# Side-chain swaps in a nanobody against an Ltp-like HTH domain protein

The target was the putative host cell surface-exposed lipoprotein Ltp-like HTH region domain-containing protein from Actinomycetes.

Target sequence: MADPSVQLTGVVTSIEEHSEPNVHALSGPMVPLEPALTASQRNAVRTAKGYLDYTAFSRQGLIQQLAYEGFSTADATFAVDSITVDWNAQAAKAAKAYLDYSGFSRSGLIGQLEYEGYTPAQAAYGATAAGL

Starting nanobody (numbered sequentially, not by an antibody scheme): EVQLLESGGGEVQPGGSLRLSCAASGFFFSPFQMSWYRQAPGKQREWVSVIGLGGKTKYAESVKGRFTISRDNAKNTLYLQMSSLRAEDTAVYYCAKPRSRFDEGKVDYWGQGTLVTVKP

Predicted structure:
């Protein structure tokens, strides 16, 4: 599911805020258009945002961090993909943090970032942004 | 170069306590999940505990409730507080740095180990 916080697609489930979603006037066959998030999905989103405030992540790294916290992979993936993140900026932050501590060749830094789940383009962007 | 230097091992009676330390250097320590492993004579190395970036800890069932992993990022140091020690805890204990900051699964570097011996 690409972006479940948007509309539909046109019907979707999930997720609860402890009350049932409103059914609009269409008594019809269509489910309500408002997507409902589960408590787990809401908590996963909040946790992902907290981690992004804490340090730089790759997309896959953030999903893995949420799985470490006990969220299912499905909920972690949903949460990370529902947040707007500049993954190039994340790669740049990670690259700068590595270089602030230790020297790397450009290829070495790119290799480390790719191993940590940044795409090749993101890793290259990050190395260039950090001055390599 | 990455270095992991364990210390604090020794002989202890059953029911006793020890605190292991692992001094880390040569890498950006604070964002890595860090683990302890152990290896008893003649056995395969086994996972003991991990502490993650957010501070969440996980333990092997055999040590849960008796061991506490912790870290001090300002000192680049990982700790394992062991209490209620038993004979089956006798092993060389290893500090482990994973390859990925986000995944403990593949160990990149091992320390030299510190021996813990629990004797009756």
């Amino acid at each position: 599911m690409a972006d479940p916080s948007v509309q539909l697609t046109g019907v979707v489930t999930s997720i609860e805020e402890h009350s049932e979603p409103n059914v609009h006037a269409l008594s019809g066959p269509m489910v309500p258009l408002e997507p409902a998030l589960t408590a787990s999905q809401r908590n996963a989103v909040r946790t992902a945002k907290g981690y992004l405030d804490y340090t730089a992540f790759s997309r896959q790294g953030l999903i893995q961090q949420l799985a470490y916290e006990g969220f299912s992979t499905a909920d972690a993936t949903f949460a990370v993909d529902s947040i707007t993140v500049d993954w190039n900026a994340q790669a740049a932050k990670a690259a700068k943090a590595y270089l602030d501590y230790s020297g790397f060749s450009r290829s070495g830094l790119i290799g480390q970032l790719e191993y940590e789940g940044y795409t090749p383009a993101q890793a290259a962007y990050g190395a260039t942004a950090a001055g390599l | 170069e990455v270095q992991l230097l364990e210390s604090g091992g020794g002989e202890v009676q059953p029911g006793g306590s020890l605190r292991l330390s692992c001094a880390a250097s040569g890498f950006f320590f604070s964002p890595f999940q860090m683990s302890w492993y152990r290896q008893a004579p003649g056995k395969q190395r086994e996972w003991v505990s991990v502490i993650g970036l957010g501070g969440k800890t996980k333990y092997a069932e055999s040590v849960k409730g008796r061991f506490t992993i912790s870290r001090d990022n300002a000192k680049n140091t990982l700790y394992l507080q062991m209490s209620s020690l038993r004979a089956e805890d006798t092993a060389v204990y290893y500090c482990a740095k994973p390859r990925s900051r986000f995944d403990e699964g593949k160990v990149d570097y091992w320390g030299q180990g510190t021996l813990v011996t629990v004797k009756p």

All structures and outcomes described here came from a predictive model rather than measurement, and real binding may differ.

## 1. Positions 33, 52 and 103

The nanobody variant carrying Gln33→Glu, Gly52→Lys and Asp103→Gly was predicted to bind more weakly than its parent, the starting design. In the parent, Gln33 lay against target Tyr68, and the Gly52 backbone hydrogen-bonded to the same tyrosine. Lysine may have crowded this close approach, but the variant could not be placed reliably and no swap was isolated.

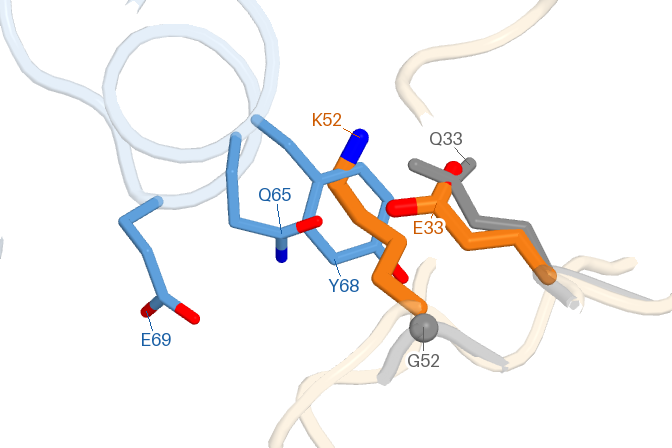
Gln33→Glu and Gly52→Lys laid onto the parent's pose near target Gln65, Tyr68 and Glu69, with old side chains gray, new ones orange and target residues blue. In every panel, a dashed line is a polar contact in that particular model; a bond that most other predictions lack is treated as absent in the text.

## 2. Position 32

With Phe32→Ser alone in CDR1, the nanobody was predicted to bind much more weakly. Phe32 had only grazed target Tyr98 and Glu116, yet no dependable complex emerged without it. Such light contacts did not explain the loss; the ring may instead have supported the nanobody's own loops.

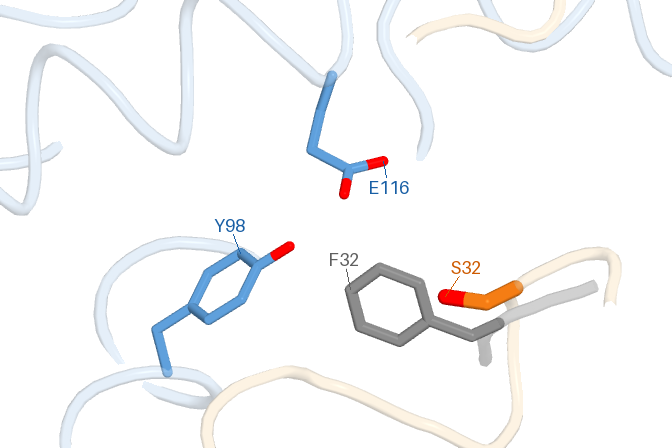
Phe32→Ser beside target Tyr98 and Glu116.

## 3. Position 99

Arg99→Phe in CDR3 gave a variant predicted to bind more weakly. The arginine had rested against target Tyr115 while its backbone hydrogen-bonded to target Gln112. The variant's placement was uncertain, but a rigid ring probably suited this partly polar helix surface less well than a long, flexible, charged chain.

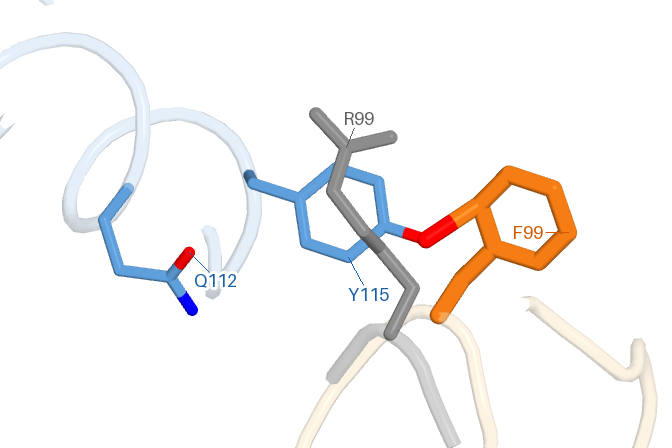
Arg99→Phe beside target Gln112 and Tyr115.

## 4. Positions 26, 33 and 51

Gly26→Val, Gln33→Thr and Ile51→Val together weakened predicted binding. In the parent, Gly26 brushed target Tyr101, while Gln33 packed against target Tyr68 and Ile51 scarcely reached it. The shorter threonine might have covered that ring less well, although no trustworthy structure was obtained to distinguish the swaps.

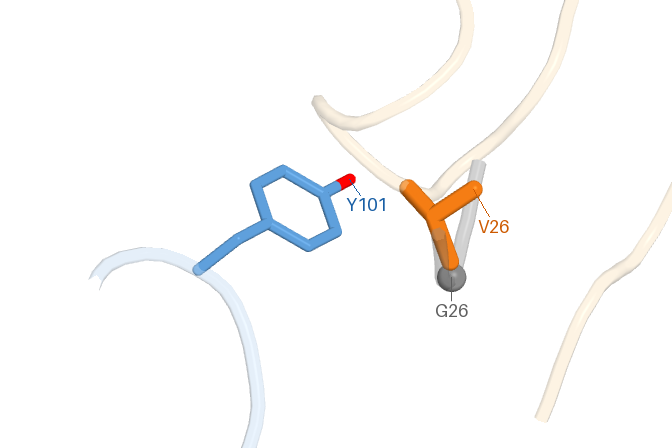
Gly26→Val laid onto the parent's pose near target Tyr101.

## 5. Positions 58, 103 and 106

A variant combining Lys58→Glu, Asp103→Gly and Lys106→Asp was predicted to bind more weakly. Binder Lys58 had lain along target Tyr68 and hydrogen-bonded to its backbone, whereas Asp103 and Lys106 only skimmed target Gln64 and Tyr115, respectively. The new contacts were unresolved, but glutamate cannot donate a hydrogen bond as lysine does, making position 58 a plausible cause.

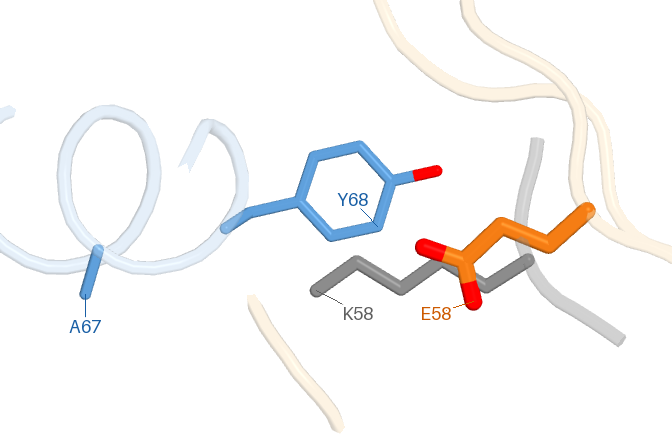
Lys58→Glu near target Ala67 and Tyr68.

## 6. Position 104

After the single CDR3 swap Glu104→Gly, the nanobody was predicted to bind much more tightly, and this variant became the parent. Neither residue made a lasting contact with the target. Elsewhere, binder Phe28 gained packing against target Tyr98, and binder Lys56 lost its hydrogen bond to the backbone of target Glu69.

These small changes did not account for so large a gain. Glycine may have allowed a more favorable loop conformation, or the swap may have removed an unhelpful negative charge.

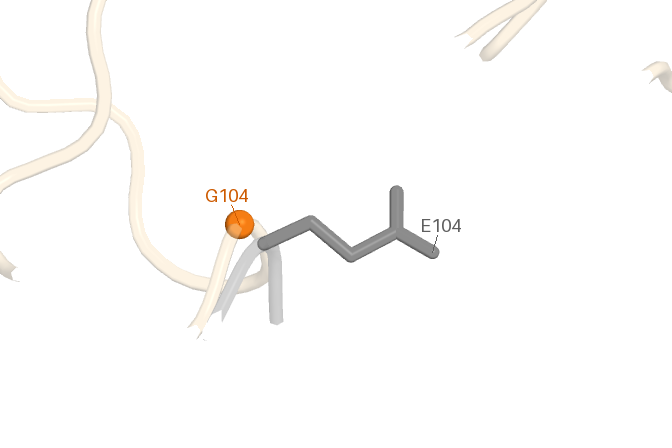
Glu104→Gly, with no target residue close enough to be drawn.

## 7. Positions 31, 54 and 100

Pro31→Val, Gly54→Leu and Ser100→Phe produced a variant predicted to bind more weakly than the new parent. Each new side chain found a surface: Val31 on target Thr55, Leu54 on target Tyr51 and Tyr54, and Phe100 on target Tyr115 and Glu116.

However, the nanobody shifted. It gained backbone hydrogen bonds to target Tyr101 and Tyr54 but lost those to target Tyr51 and Gln112. Binder Phe28 also left target Tyr98, and binder Leu53 left target Phe57. The added packing apparently did not repay the disturbance.

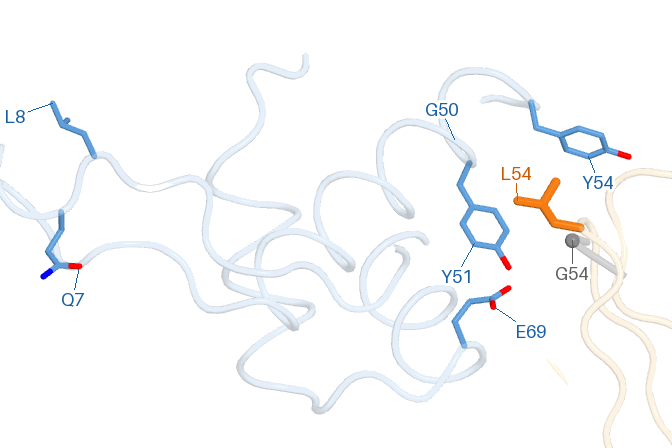
Gly54→Leu among target residues including Tyr51, Tyr54 and Glu69.

## 8. Positions 32, 56 and 101

Predicted binding was much weaker with Phe32→Asp, Lys56→Phe and Arg101→Ile.

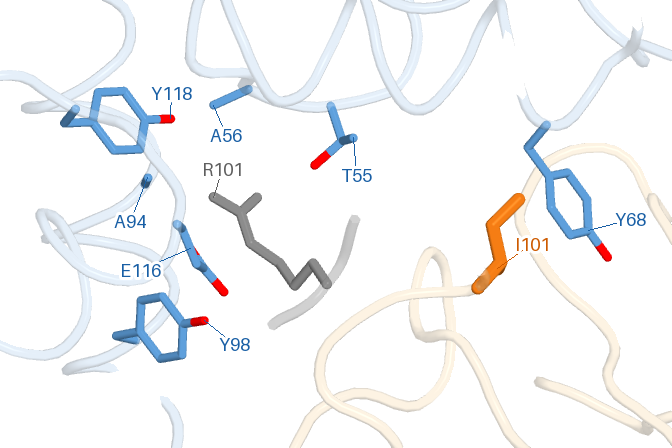
Arg101→Ile laid onto the parent's pose near target Ala56, Tyr98, Glu116 and Tyr118.

## 9. Positions 28, 100 and 102

With Phe28→Ile, Ser100→Gly and Phe102→Ile, the nanobody was predicted to bind far more weakly. Phe28 had covered target Ala97, Tyr98 and Tyr101, and Ser100 had met target Tyr115. Phe102 had nestled among target Phe57, Gly61, Gln64 and Glu116. A smaller, branched residue may have filled that last site poorly, but the model settled on no clear arrangement.

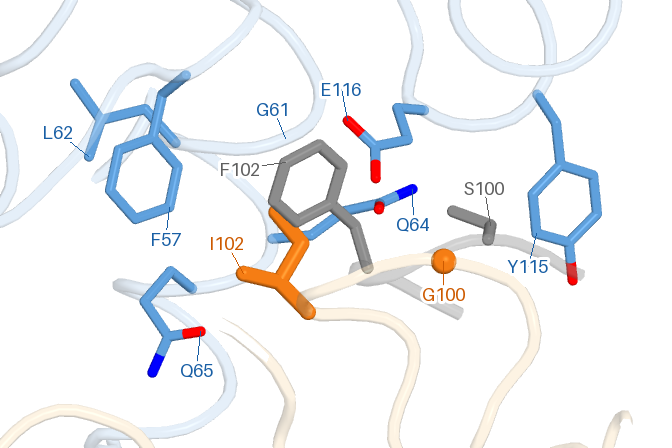
Phe102→Ile and Ser100→Gly near target Phe57, Gly61, Gln64, Tyr115 and Glu116.

## 10. Positions 52, 53 and 99

The Gly52→Met, Leu53→Tyr and Arg99→Ile variant was predicted to bind much more weakly. Binder Leu53 had fitted among target Tyr51, Tyr54, Phe57 and Gln65, next to Gly52 on target Tyr68. Enlarging both could have overfilled the site, while isoleucine could not reproduce the side-chain hydrogen bond that Arg99 made to target Gln112 in this parent. Without a reliable complex, both explanations remained open.

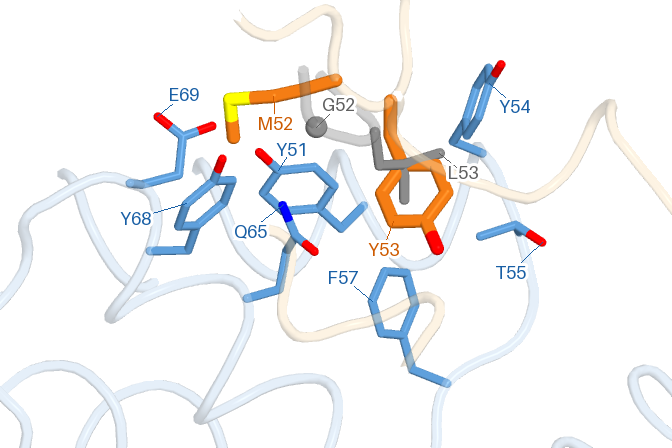
Leu53→Tyr and Gly52→Met near target Tyr51, Tyr54, Phe57 and Tyr68.

## 11. Positions 28, 31 and 53

Phe28→Thr, Pro31→Thr and Leu53→Asp sharply weakened predicted binding. Phe28 had packed around target Tyr101, and Pro31 had only just reached target Thr55. Aspartate at binder position 53 would have put a charge among the target rings that leucine had contacted, probably at a high cost in lost hydration. No credible binding mode was available to confirm this.

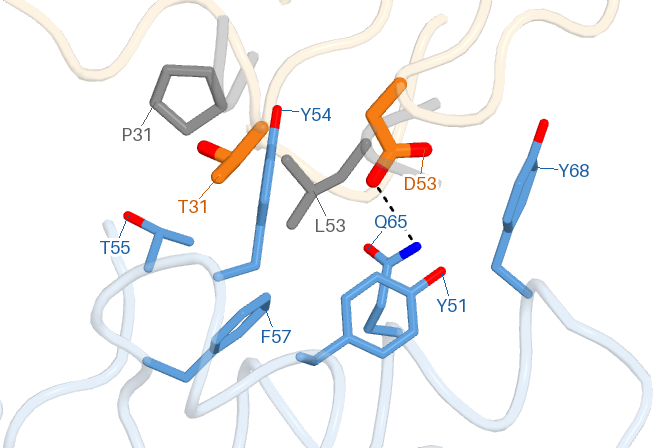
Leu53→Asp and Pro31→Thr near target Tyr51, Tyr54, Thr55 and Phe57.

## 12. Positions 26, 28 and 99

Carrying Gly26→Trp, Phe28→Ile and Arg99→Gln, the nanobody was predicted to bind far more weakly. Despite its size, Trp26 still only grazed target Tyr101. Ile28 kept target Ala97 and Tyr101 but lost Tyr98. Gln99 retained the packing on target Tyr115 and the backbone hydrogen bond to target Gln112, but not the side-chain bond.

Binder Leu53 also lost target Tyr51, while Lys56 regained its bond to the backbone of target Glu69. Given variant 3, removing the arginine probably contributed.

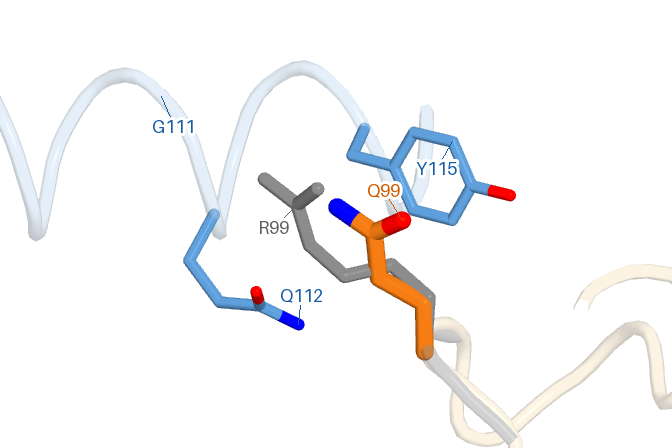
Arg99→Gln beside target Gly111, Gln112 and Tyr115.

## 13. Positions 28, 103 and 106

Phe28→Leu, Asp103→Gly and Lys106→Asp yielded a variant predicted to bind more tightly, and all three were carried forward with Gly104. Two glancing contacts became backbone hydrogen bonds, from Gly103 to target Gln64 and from Asp106 to target Tyr115. Leu28 kept only target Tyr101, and binder Phe102 lost its packing on target Glu116. A better-seated CDR3 backbone may have outweighed those losses, although no swap was tested alone.

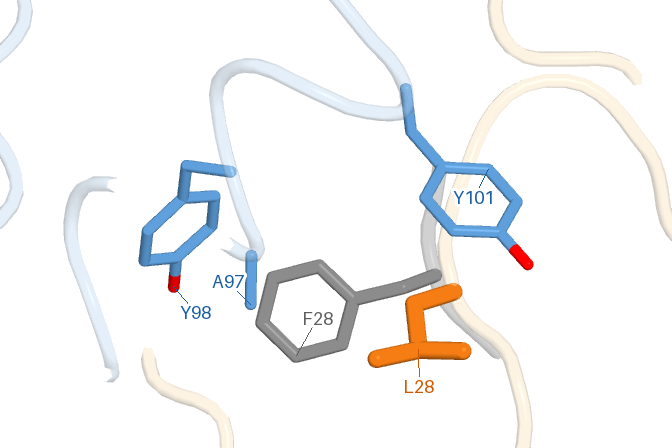
Phe28→Leu beside target Ala97, Tyr98 and Tyr101.

## 14. Positions 28, 33 and 53

When Leu28→Val, Gln33→Leu and Leu53→Trp were introduced, the nanobody was predicted to bind much more weakly. In the parent, Leu28 met target Tyr101, Gln33 met target Tyr68, and Leu53 sat against target Tyr54 and Phe57. Tryptophan may have been too bulky there, as suspected for tyrosine, but the variant's position on the target was ill defined.

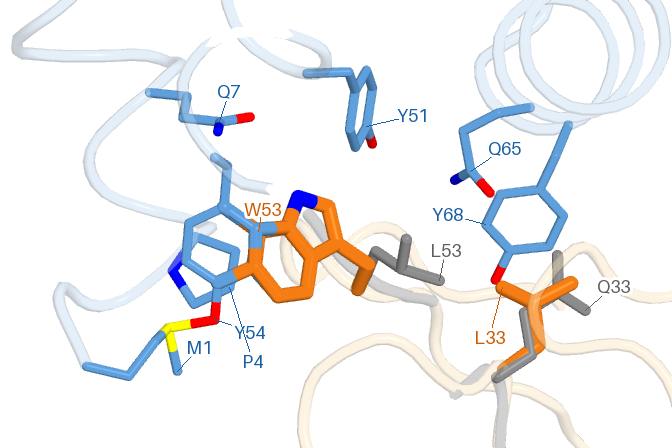
Leu53→Trp and Gln33→Leu near target Tyr51, Tyr54, Gln65 and Tyr68.

## 15. Position 58

On its own, Lys58→Glu gave a nanobody predicted to bind far more weakly. Glutamate still lay against target Tyr68 but made no hydrogen bond to its backbone, and renewed packing of binder Phe102 on target Glu116 did not compensate. A backbone carbonyl accepts a bond from lysine's ammonium group but repels a carboxylate. This suggested that the same swap had burdened variant 5, whose other two swaps were now in the parent.

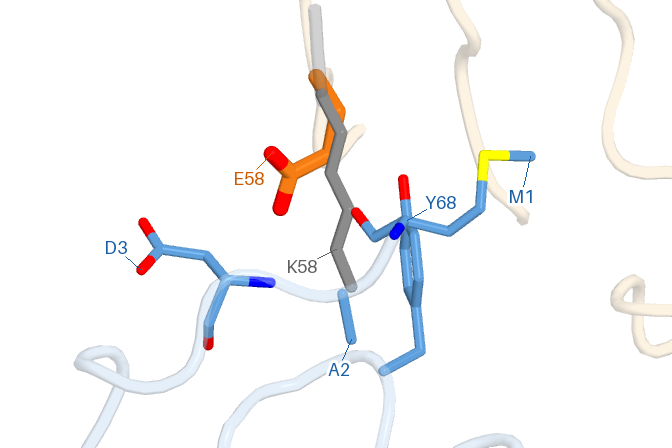
Lys58→Glu near target Met1, Ala2, Asp3 and Tyr68.

## 16. Positions 28, 33 and 54

The variant with Leu28→Lys, Gln33→Ile and Gly54→Leu was predicted to bind more tightly and became the parent. Lys28 and Ile33 preserved the packing on target Tyr101 and Tyr68, respectively. Leu54 exchanged a backbone hydrogen bond to target Tyr51 for packing against target Tyr51 and Tyr54, and binder Phe102 gained target Gln65.

Covering the two rings with an aliphatic side chain plausibly helped. The same swap had appeared in variant 7, however, so any benefit could be offset by accompanying changes.

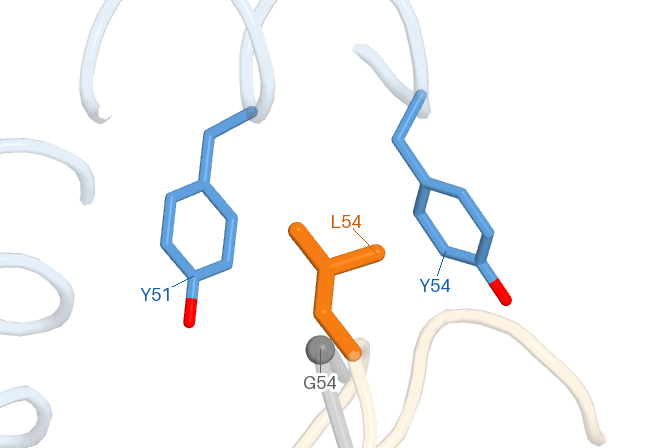
Gly54→Leu beside target Tyr51 and Tyr54, with the old binder laid onto the new pose.

## 17. Positions 35, 50 and 102

Ser35→Gly, Val50→Leu and Phe102→Trp led to weaker predicted binding. Glycine removed the hydrogen bond from Ser35 to target Asp3, while Leu50 made fuller contact with target Tyr68. Trp102 kept the phenylalanine's packing partners and bonded to the backbone of target Glu116, but lost its own backbone bond to target Gln64. The nanobody shifted, perhaps to accommodate the larger side chains.

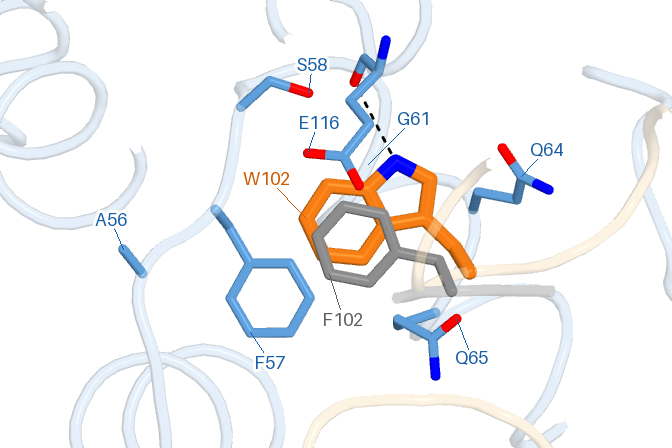
Phe102→Trp among target Phe57, Gly61, Gln64, Gln65 and Glu116.

## The resulting design and the target's preferences

Variant 16 was the best overall and was predicted to bind much more tightly than the start. It carried Phe28→Lys, Gln33→Ile, Gly54→Leu, Asp103→Gly, Glu104→Gly and Lys106→Asp.

Final sequence: EVQLLESGGGEVQPGGSLRLSCAASGFKFSPFIMSWYRQAPGKQREWVSVIGLLGKTKYAESVKGRFTISRDNAKNTLYLQMSSLRAEDTAVYYCAKPRSRFGGGDVDYWGQGTLVTVKP

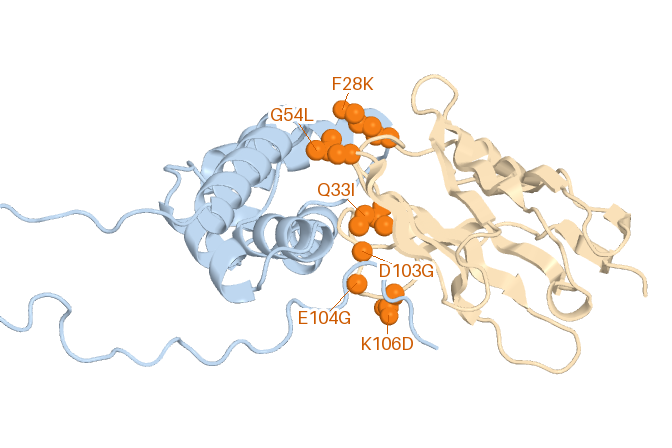
The final complex, with the target pale blue, the binder pale orange and side chains that differ from the start as orange spheres.

The predictions favored medium-sized aliphatic side chains against the target's aromatic rings: binder Leu53 and Leu54 on target Tyr51 and Tyr54, and binder Ile33 on target Tyr68. That tyrosine also made hydrogen bonds with the backbones of binder Gly52 and Lys56 and with the donor side chain of Lys58. Binder Ser35 and Tyr37 offered hydroxyl groups to target Asp3, while binder position 28 did not need a ring to meet target Tyr101.

In CDR3, they favored Arg99 against target Gln112 and Tyr115, Phe102 against target Phe57, glycines at 103 and especially 104, and Asp106 beside target Tyr115. Binder Arg101 formed a salt bridge with target Glu116 and hydrogen bonds to target Tyr118 and the Ala56 backbone. Isoleucine could make none of these, which may explain why variant 8 had no reliable pose, although that variant also replaced Phe32 and the Lys56 that packed against target Tyr68 and Glu69.

Single swaps argued against serine at binder position 32, glutamate at 58 and phenylalanine at 99. Combined swaps suggested, less firmly, avoiding long side chains at 52, charge or large rings at 53, and added bulk that moved the nanobody off its established contacts.